# Shaping a minibinder against UPF0235 protein AEB_P2312

An isoleucine stood out from a helix near the start of the target chain, a greasy knob among charged neighbours. It marked our site on UPF0235 protein AEB_P2312, from Sphingomonadales, and facing it was a 77-residue minibinder with three helices. Every structure and binding outcome here was predicted by computer, and none was measured.

The target sequence: MARRRIPMPSAIEIRALADREGRLVLRATPNASADAILLPSQAGGLELLVRTTATAEGGKANEAILRLLAHALGQPVSSIQIVRGETGRTKVVRIGQPRG

The starting binder: QRFSFGFDRDEFRREFEALFAGIDDPRAARETYDRLRELIQRRARALGVSAEEWREFERFMNELFAEFMRRLRERAQ

Predicted starting complex, target first:
Amino acid sequence: MARRRIPMPSAIEIRALADREGRLVLRATPNASADAILLPSQAGGLELLVRTTATAEGGKANEAILRLLAHALGQPVSSIQIVRGETGRTKVVRIGQPRG
Amino acid sequence: QRFSFGFDRDEFRREFEALFAGIDDPRAARETYDRLRELIQRRARALGVSAEEWREFERFMNELFAEFMRRLRERAQ
Repeated sequence: MARRRIPMPSAIEIRALADREGRLVLRATPNASADAILLPSQAGGLELLVRTTATAEGGKANEAILRLLAHALGQPVSSIQIVRGETGRTKVVRIGQPRG
Repeated sequence: QRFSFGFDRDEFRREFEALFAGIDDPRAARETYDRLRELIQRRARALGVSAEEWREFERFMNELFAEFMRRLRERAQ
């Protein structure tokens, strides 16, 4: 049947990739043709794939990635922090817990 | 309450129910469940979760899904 309007995983699917501390590994693609969040394929490991139209300059891609992730998780952007890989394509973010 | 890889039972149930809300097709429900289960299992293995703890969590998920499928069948009546 028809797929969802935006090819974006559910919050629980994204949280399934986080460790005990709420840390999630993602692979960033700046300067993409469109924003997207994709689950890793079964062969592709455990990294969440995040594409953004934002450029890599001046932290713009990081800001866009955090906003996109916040939207997908239903969390405020202030609750999500890059804790490793701020300047690299592979990043670790802390996404915390929803509500409680 | 809380499983060792970060899920609280009540939070997981709520998010599980939200994911399945609006799915009326049993095949779509099964596909969604299998995909979610596979992601969580892959992560559990990476975190070194014991087989015993995994079976306990898997049993919990199976109960949630069985409950959902029972309600889906009742709505089709």

That isoleucine was target I12, and binder F12, E15, L19 and L36 gathered around it. The binder's second helix also reached the target loops around R20 and L46. A script chose the changes, applying each set to the best design so far, the incumbent. Positions in the headings belong to the binder.

## Trial 1: R to L at position 2, R to F at position 42

Binder R2 grazed target Q97, while R42 hydrogen-bonded to the backbone of target S41 and G45 and leaned on Q42 and L46. Predicted affinity was lower. No reliable pose emerged, but phenylalanine's side chain could not have supplied those hydrogen bonds.

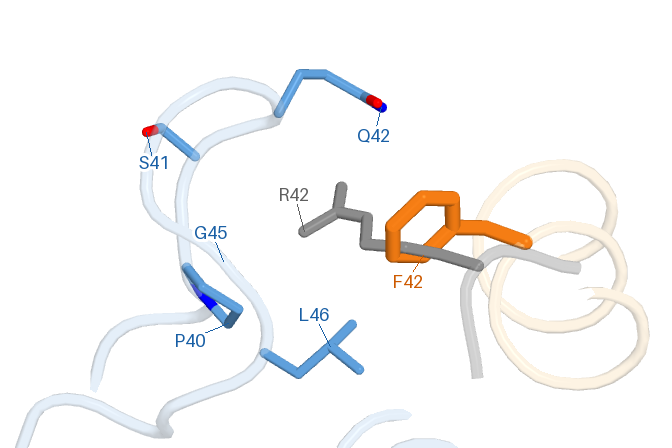
R to F at position 42, with the old side chain gray, the new one orange, and target residues including S41, G45 and L46 blue. These views use one predicted model apiece and draw its polar contacts as dashes; some don't hold up in repeat predictions, and the text doesn't count them.

## Trial 2: E to I at position 15, E to W at position 38

Binder E15 touched target I12 and formed a salt bridge with target R15; binder E38 rested on target Q42. The modelled interaction got much weaker. The variant's placement was uncertain, though losing the charge pair was a plausible cost.

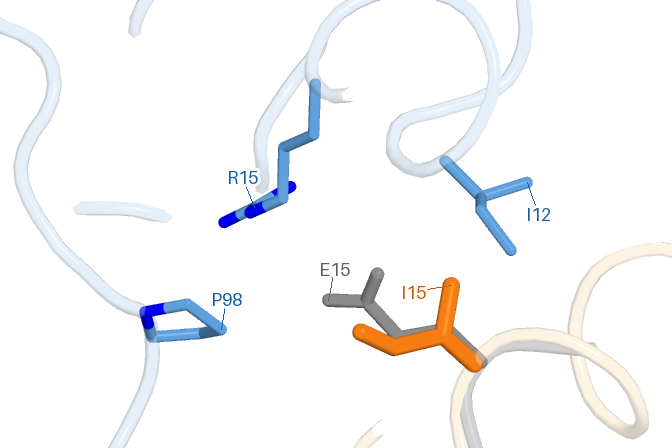
E to I at position 15, laid onto the earlier pose, with target I12, R15 and P98.

## Trial 3: L to K at position 19, R to Y at position 42

Binder L19 lay against target S10 and I12, and binder R42 held the target loop's backbone. By the model, this variant was less likely to bind. Without a dependable pose, either a charge beside the isoleucine or the missing arginine could have been responsible.

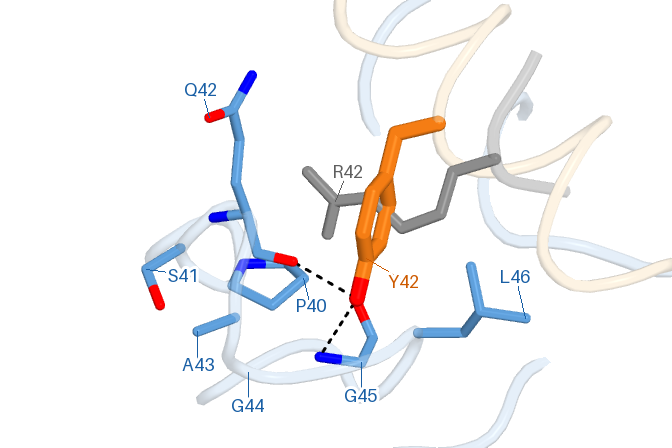
R to Y at position 42, with the target loop from P40 to L46.

## Trial 4: I to Y at position 40, R to K at position 43

On the second helix, binder I40 only just reached target A16. Binder R43 sat against target A16 and L46 and hydrogen-bonded to the backbone of L17. The modelled interface improved greatly, and this design became the incumbent.

Y40 now covered target I12 and A16 and hydrogen-bonded to the backbone of both. K43 kept contact with A16 and bonded to the backbone of target R15 and A18. Tyrosine probably filled unused space with its ring while adding a polar anchor, although the two changes had to share the credit.

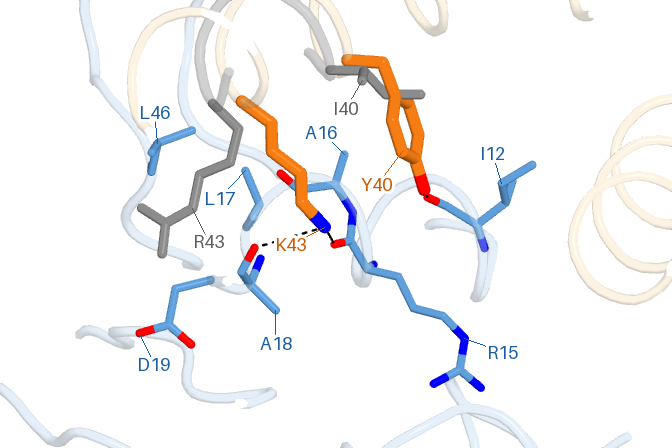
I to Y at position 40 and R to K at position 43, with target I12, R15, A16 and A18.

## Trial 5: Y to I at position 40, R to Q at position 42, K to R at position 43

Binder Y40 and K43 made the contacts just described, while R42 bonded to the backbone of target G45 and touched L46. The changes were predicted to destabilize the complex severely.

The binder shifted. Its Q42 met target A43 and G44, and its R43 spread across target A16 through D19, but I40 scarcely reached A16. The new contacts apparently could not replace the tyrosine and lysine arrangement.

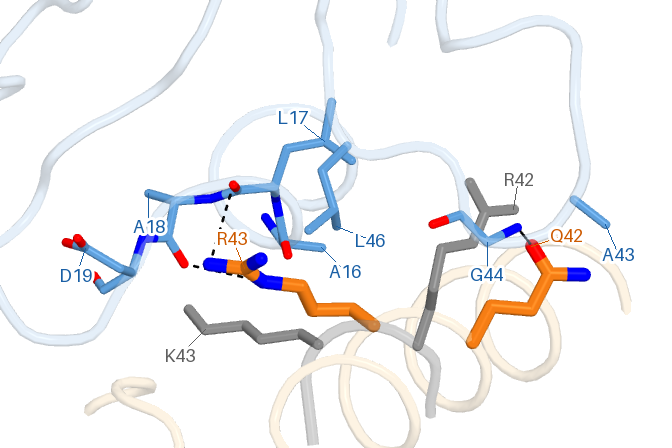
K to R at position 43 and R to Q at position 42, with target A16 through D19, A43 and G44.

## Trial 6: E to V at position 11, L to V at position 39

Binder E11 touched target P98 and G100, bonding to the latter's backbone, and binder L39 rested on target E13. Predicted affinity was far lower. The model settled on no clear pose; perhaps valine reached too little, or its branched shape suited these helices poorly.

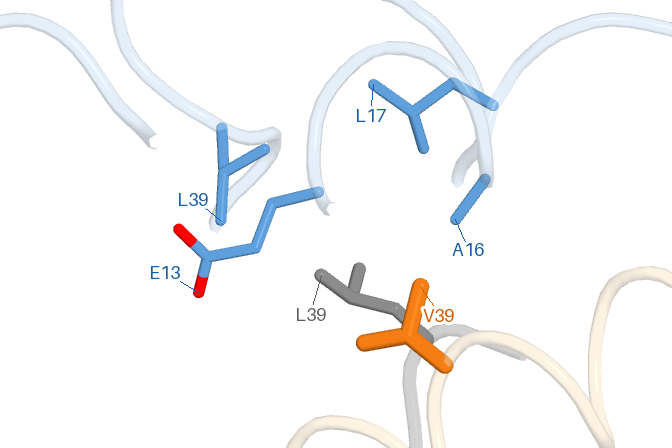
L to V at position 39, with target E13, A16, L17 and L39.

## Trial 7: E to D at position 17, G to E at position 22, L to E at position 47

Binder E17 and G22 had no lasting target contact. Binder L47 lay against target D19 and R20, with its own backbone hydrogen-bonded to R20. The modelled interaction got stronger, and all three changes entered the incumbent.

E47 kept those contacts, adding a salt bridge with R20 and a hydrogen bond to its backbone, though binder K43 lost its bond to target R15. Since binder D17 and E22 stayed out of contact, the charge pair was the likeliest explanation, but it was not tested alone.

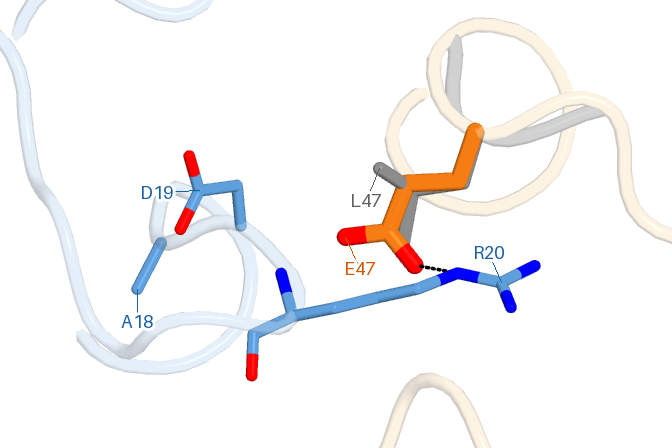
L to E at position 47, with target A18, D19 and R20.

## Trial 8: E to Q at position 15, A to E at position 28, K to Q at position 43

Binder E15 paired with target R15, and binder A28 had no regular partner. Binder K43 touched target A16 and bonded to the backbone of A18. The modelled interface deteriorated sharply.

Binder Q15 replaced the salt bridge with a hydrogen bond, and Q43 kept the A18 bond. Meanwhile, binder Y40 lost its bond to target A16, and E47 came close to the like-charged target D19. Removing the two charges may have disturbed the surrounding network.

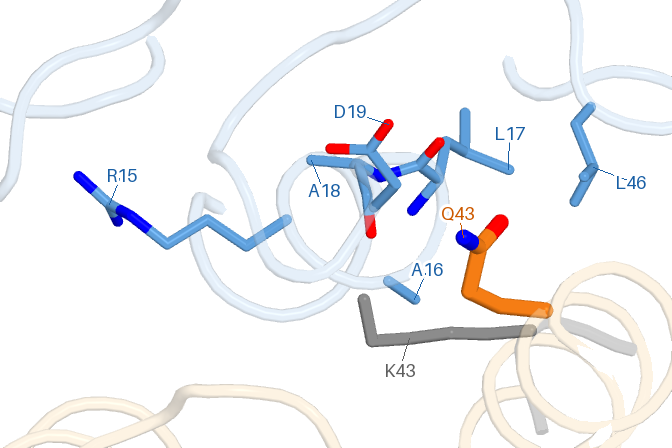
K to Q at position 43, with target A16, A18, D19 and L46.

## Trial 9: R to Y at position 42, K to F at position 43

Binder R42 bonded to the target backbone at S41 and G45, and K43 did so at A18. With both replaced, the model judged binding far less likely. No trustworthy pose was found, but rigid rings were presumably poor substitutes for flexible hydrogen-bond donors.

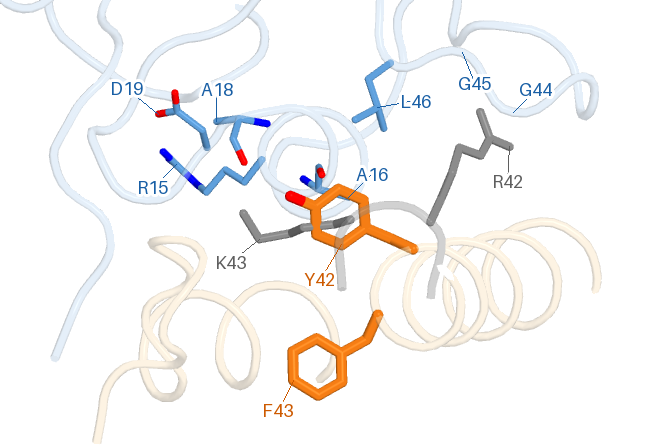
R to Y at position 42 and K to F at position 43, laid onto the earlier pose, with target A16, A18, G45 and L46.

## Trial 10: A to E at position 21, K to Q at position 43, L to A at position 64

Among these binder residues, only K43 consistently met the target, at A16 and A18. Predicted affinity fell steeply. Q43 retained the A18 bond, but again binder Y40 lost its A16 bond and E47 approached target D19. Shortening L64 might also have loosened the binder's own fold.

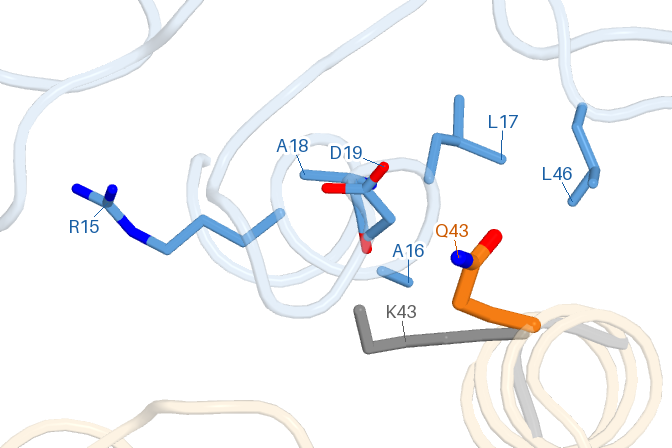
K to Q at position 43, with target R15 through D19 and L46.

## Trial 11: S to A at position 4, A to E at position 21

Binder S4, in a loop, brushed target R20, while binder A21 made no steady contact. Predicted affinity was essentially unchanged, and the incumbent stayed. Both positions remained peripheral, although binder E47 stopped packing against R20. This suggested that E21 had not driven the previous trial's loss.

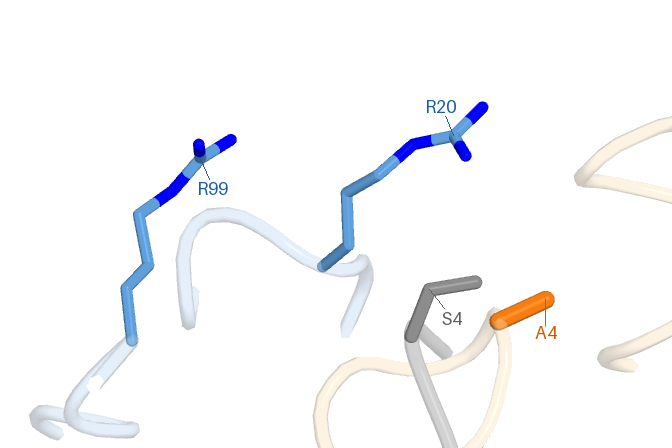
S to A at position 4, with target R20 and R99.

## Trial 12: R to E at position 2, F to R at position 16, K to W at position 43

Binder R2 skimmed target R99 and G100, F16 grazed target I12, and K43 held the backbone of target A18. The modelled interaction weakened greatly, leaving the pose unresolved. Tryptophan may have been too bulky, or arginine unwelcome near the isoleucine.

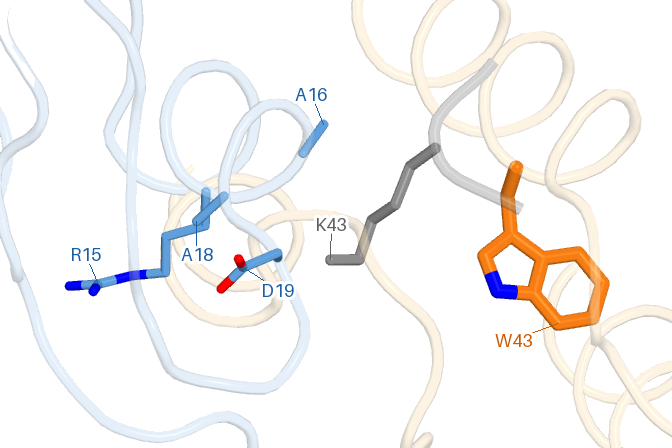
K to W at position 43, laid onto the earlier pose, with target R15, A16, A18 and D19.

## Trial 13: Y to N at position 40, K to Y at position 43

Binder Y40 and K43 together engaged target I12, A16 and A18. Replacing them was predicted to destabilize the complex badly. There was no firm pose to inspect, but asparagine probably lacked the ring's reach, and tyrosine gave up lysine's charge and flexibility.

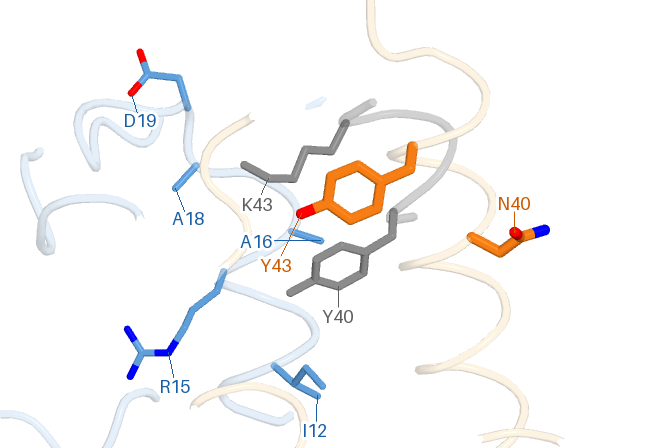
Y to N at position 40 and K to Y at position 43, laid onto the earlier pose, with target I12, A16 and A18.

## Trial 14: F to Y at position 3, E to L at position 15, E to A at position 47

Binder F3 had no stable target contact, whereas E15 and E47 formed salt bridges with target R15 and R20, respectively. The modelled interface deteriorated markedly. The binder moved, and none of the new residues steadily touched the target. The charge pairs had probably helped fix its position.

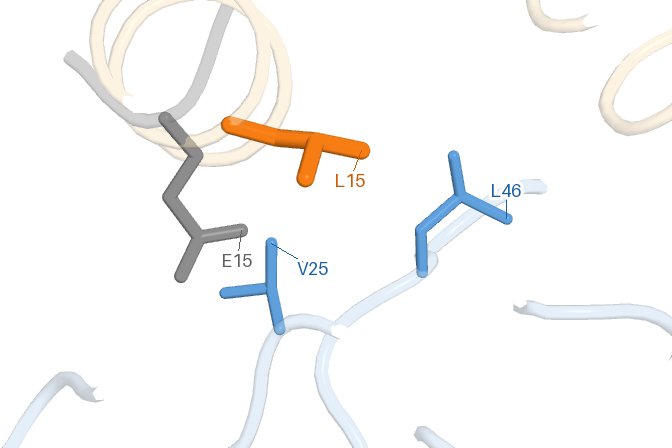
E to L at position 15, with the old binder laid onto the new pose, beside target V25 and L46.

## Trial 15: F to L at position 12, L to Y at position 36, A to V at position 46

Binder F12 and L36 pressed on target I12, with L36 also meeting E13, and binder A46 lightly touched target L46. Binding became much less likely, by the model. No convincing pose appeared, so a spoiled fit around the isoleucine remained a guess.

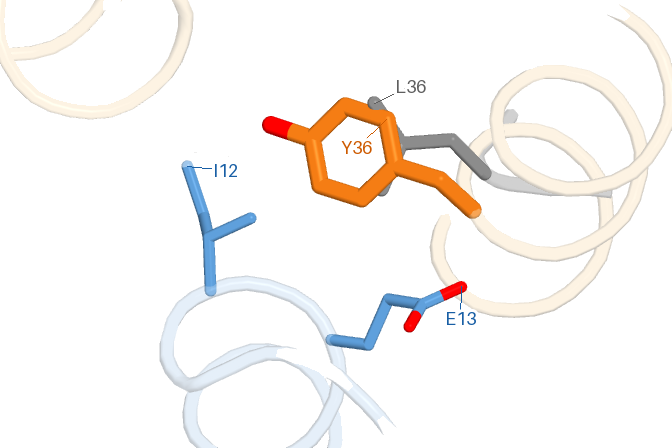
L to Y at position 36, with target I12 and E13.

## Trial 16: E to Q at position 15, K to Q at position 43

In the incumbent, E15 still paired with target R15, and K43 bonded to target A18. Predicted affinity was much lower. As in trial 8, the salt bridge became a hydrogen bond, binder Y40 lost its A16 bond, and E47 neared target D19. That earlier loss therefore had not required the change at position 28.

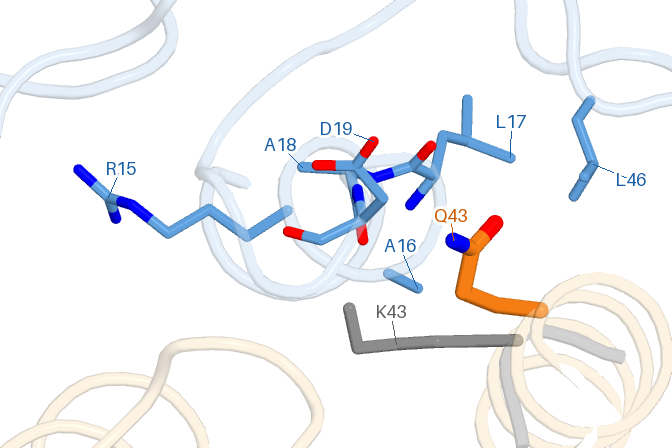
K to Q at position 43, with target R15, A16, A18 and L46.

## Trial 17: R to H at position 2, F to H at position 12, L to V at position 19

Binder R2 brushed the target's tail, F12 rested on target I12, and L19 spanned target S10, I12 and E13. The modelled interaction got far weaker. The pose was uncertain, but smaller or more polar side chains plausibly covered the isoleucine less well.

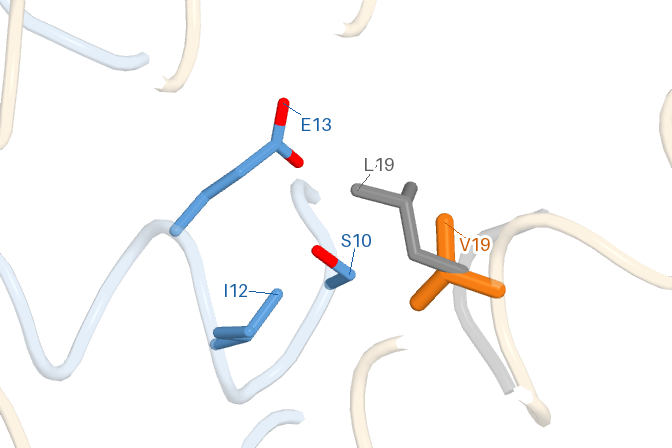
L to V at position 19, laid onto the earlier pose, with target S10, I12 and E13.

## What this target wanted

The best design came from trial 7, with far higher predicted affinity than the start and a confidently modelled interface. It carried Y40 and K43 from trial 4, together with D17, E22 and E47.

Its sequence: QRFSFGFDRDEFRREFDALFAEIDDPRAARETYDRLRELYQRKARAEGVSAEEWREFERFMNELFAEFMRRLRERAQ

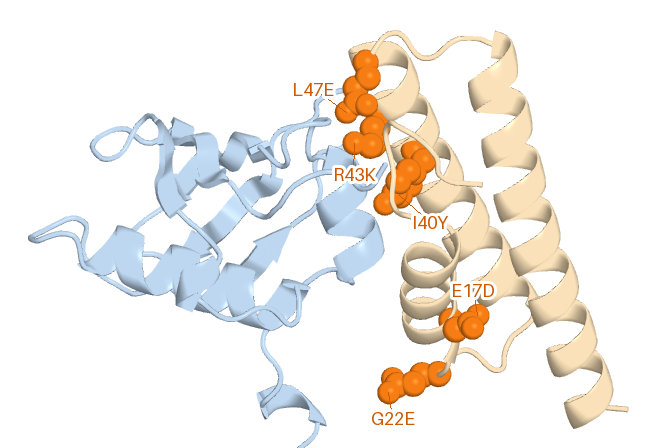
The final complex, with the target pale blue, the binder pale orange, and side chains differing from the start as orange spheres.

The predictions favored hydrophobic cover around target I12 and E13, supplied by binder F12, L19, L36 and L39, with tyrosine at position 40 adding both packing and hydrogen bonds. They favored long, positively charged donors, binder R42 and K43, against the target backbone, and glutamates at binder positions 15 and 47 opposite target R15 and R20.

They disfavored designs with aromatic rings at binder position 42 or 43, glutamine at 43, a smaller residue at 40, lost salt bridges, or a reshaped hydrophobic cluster. Because the changes always came in groups, each single-position preference remained an inference.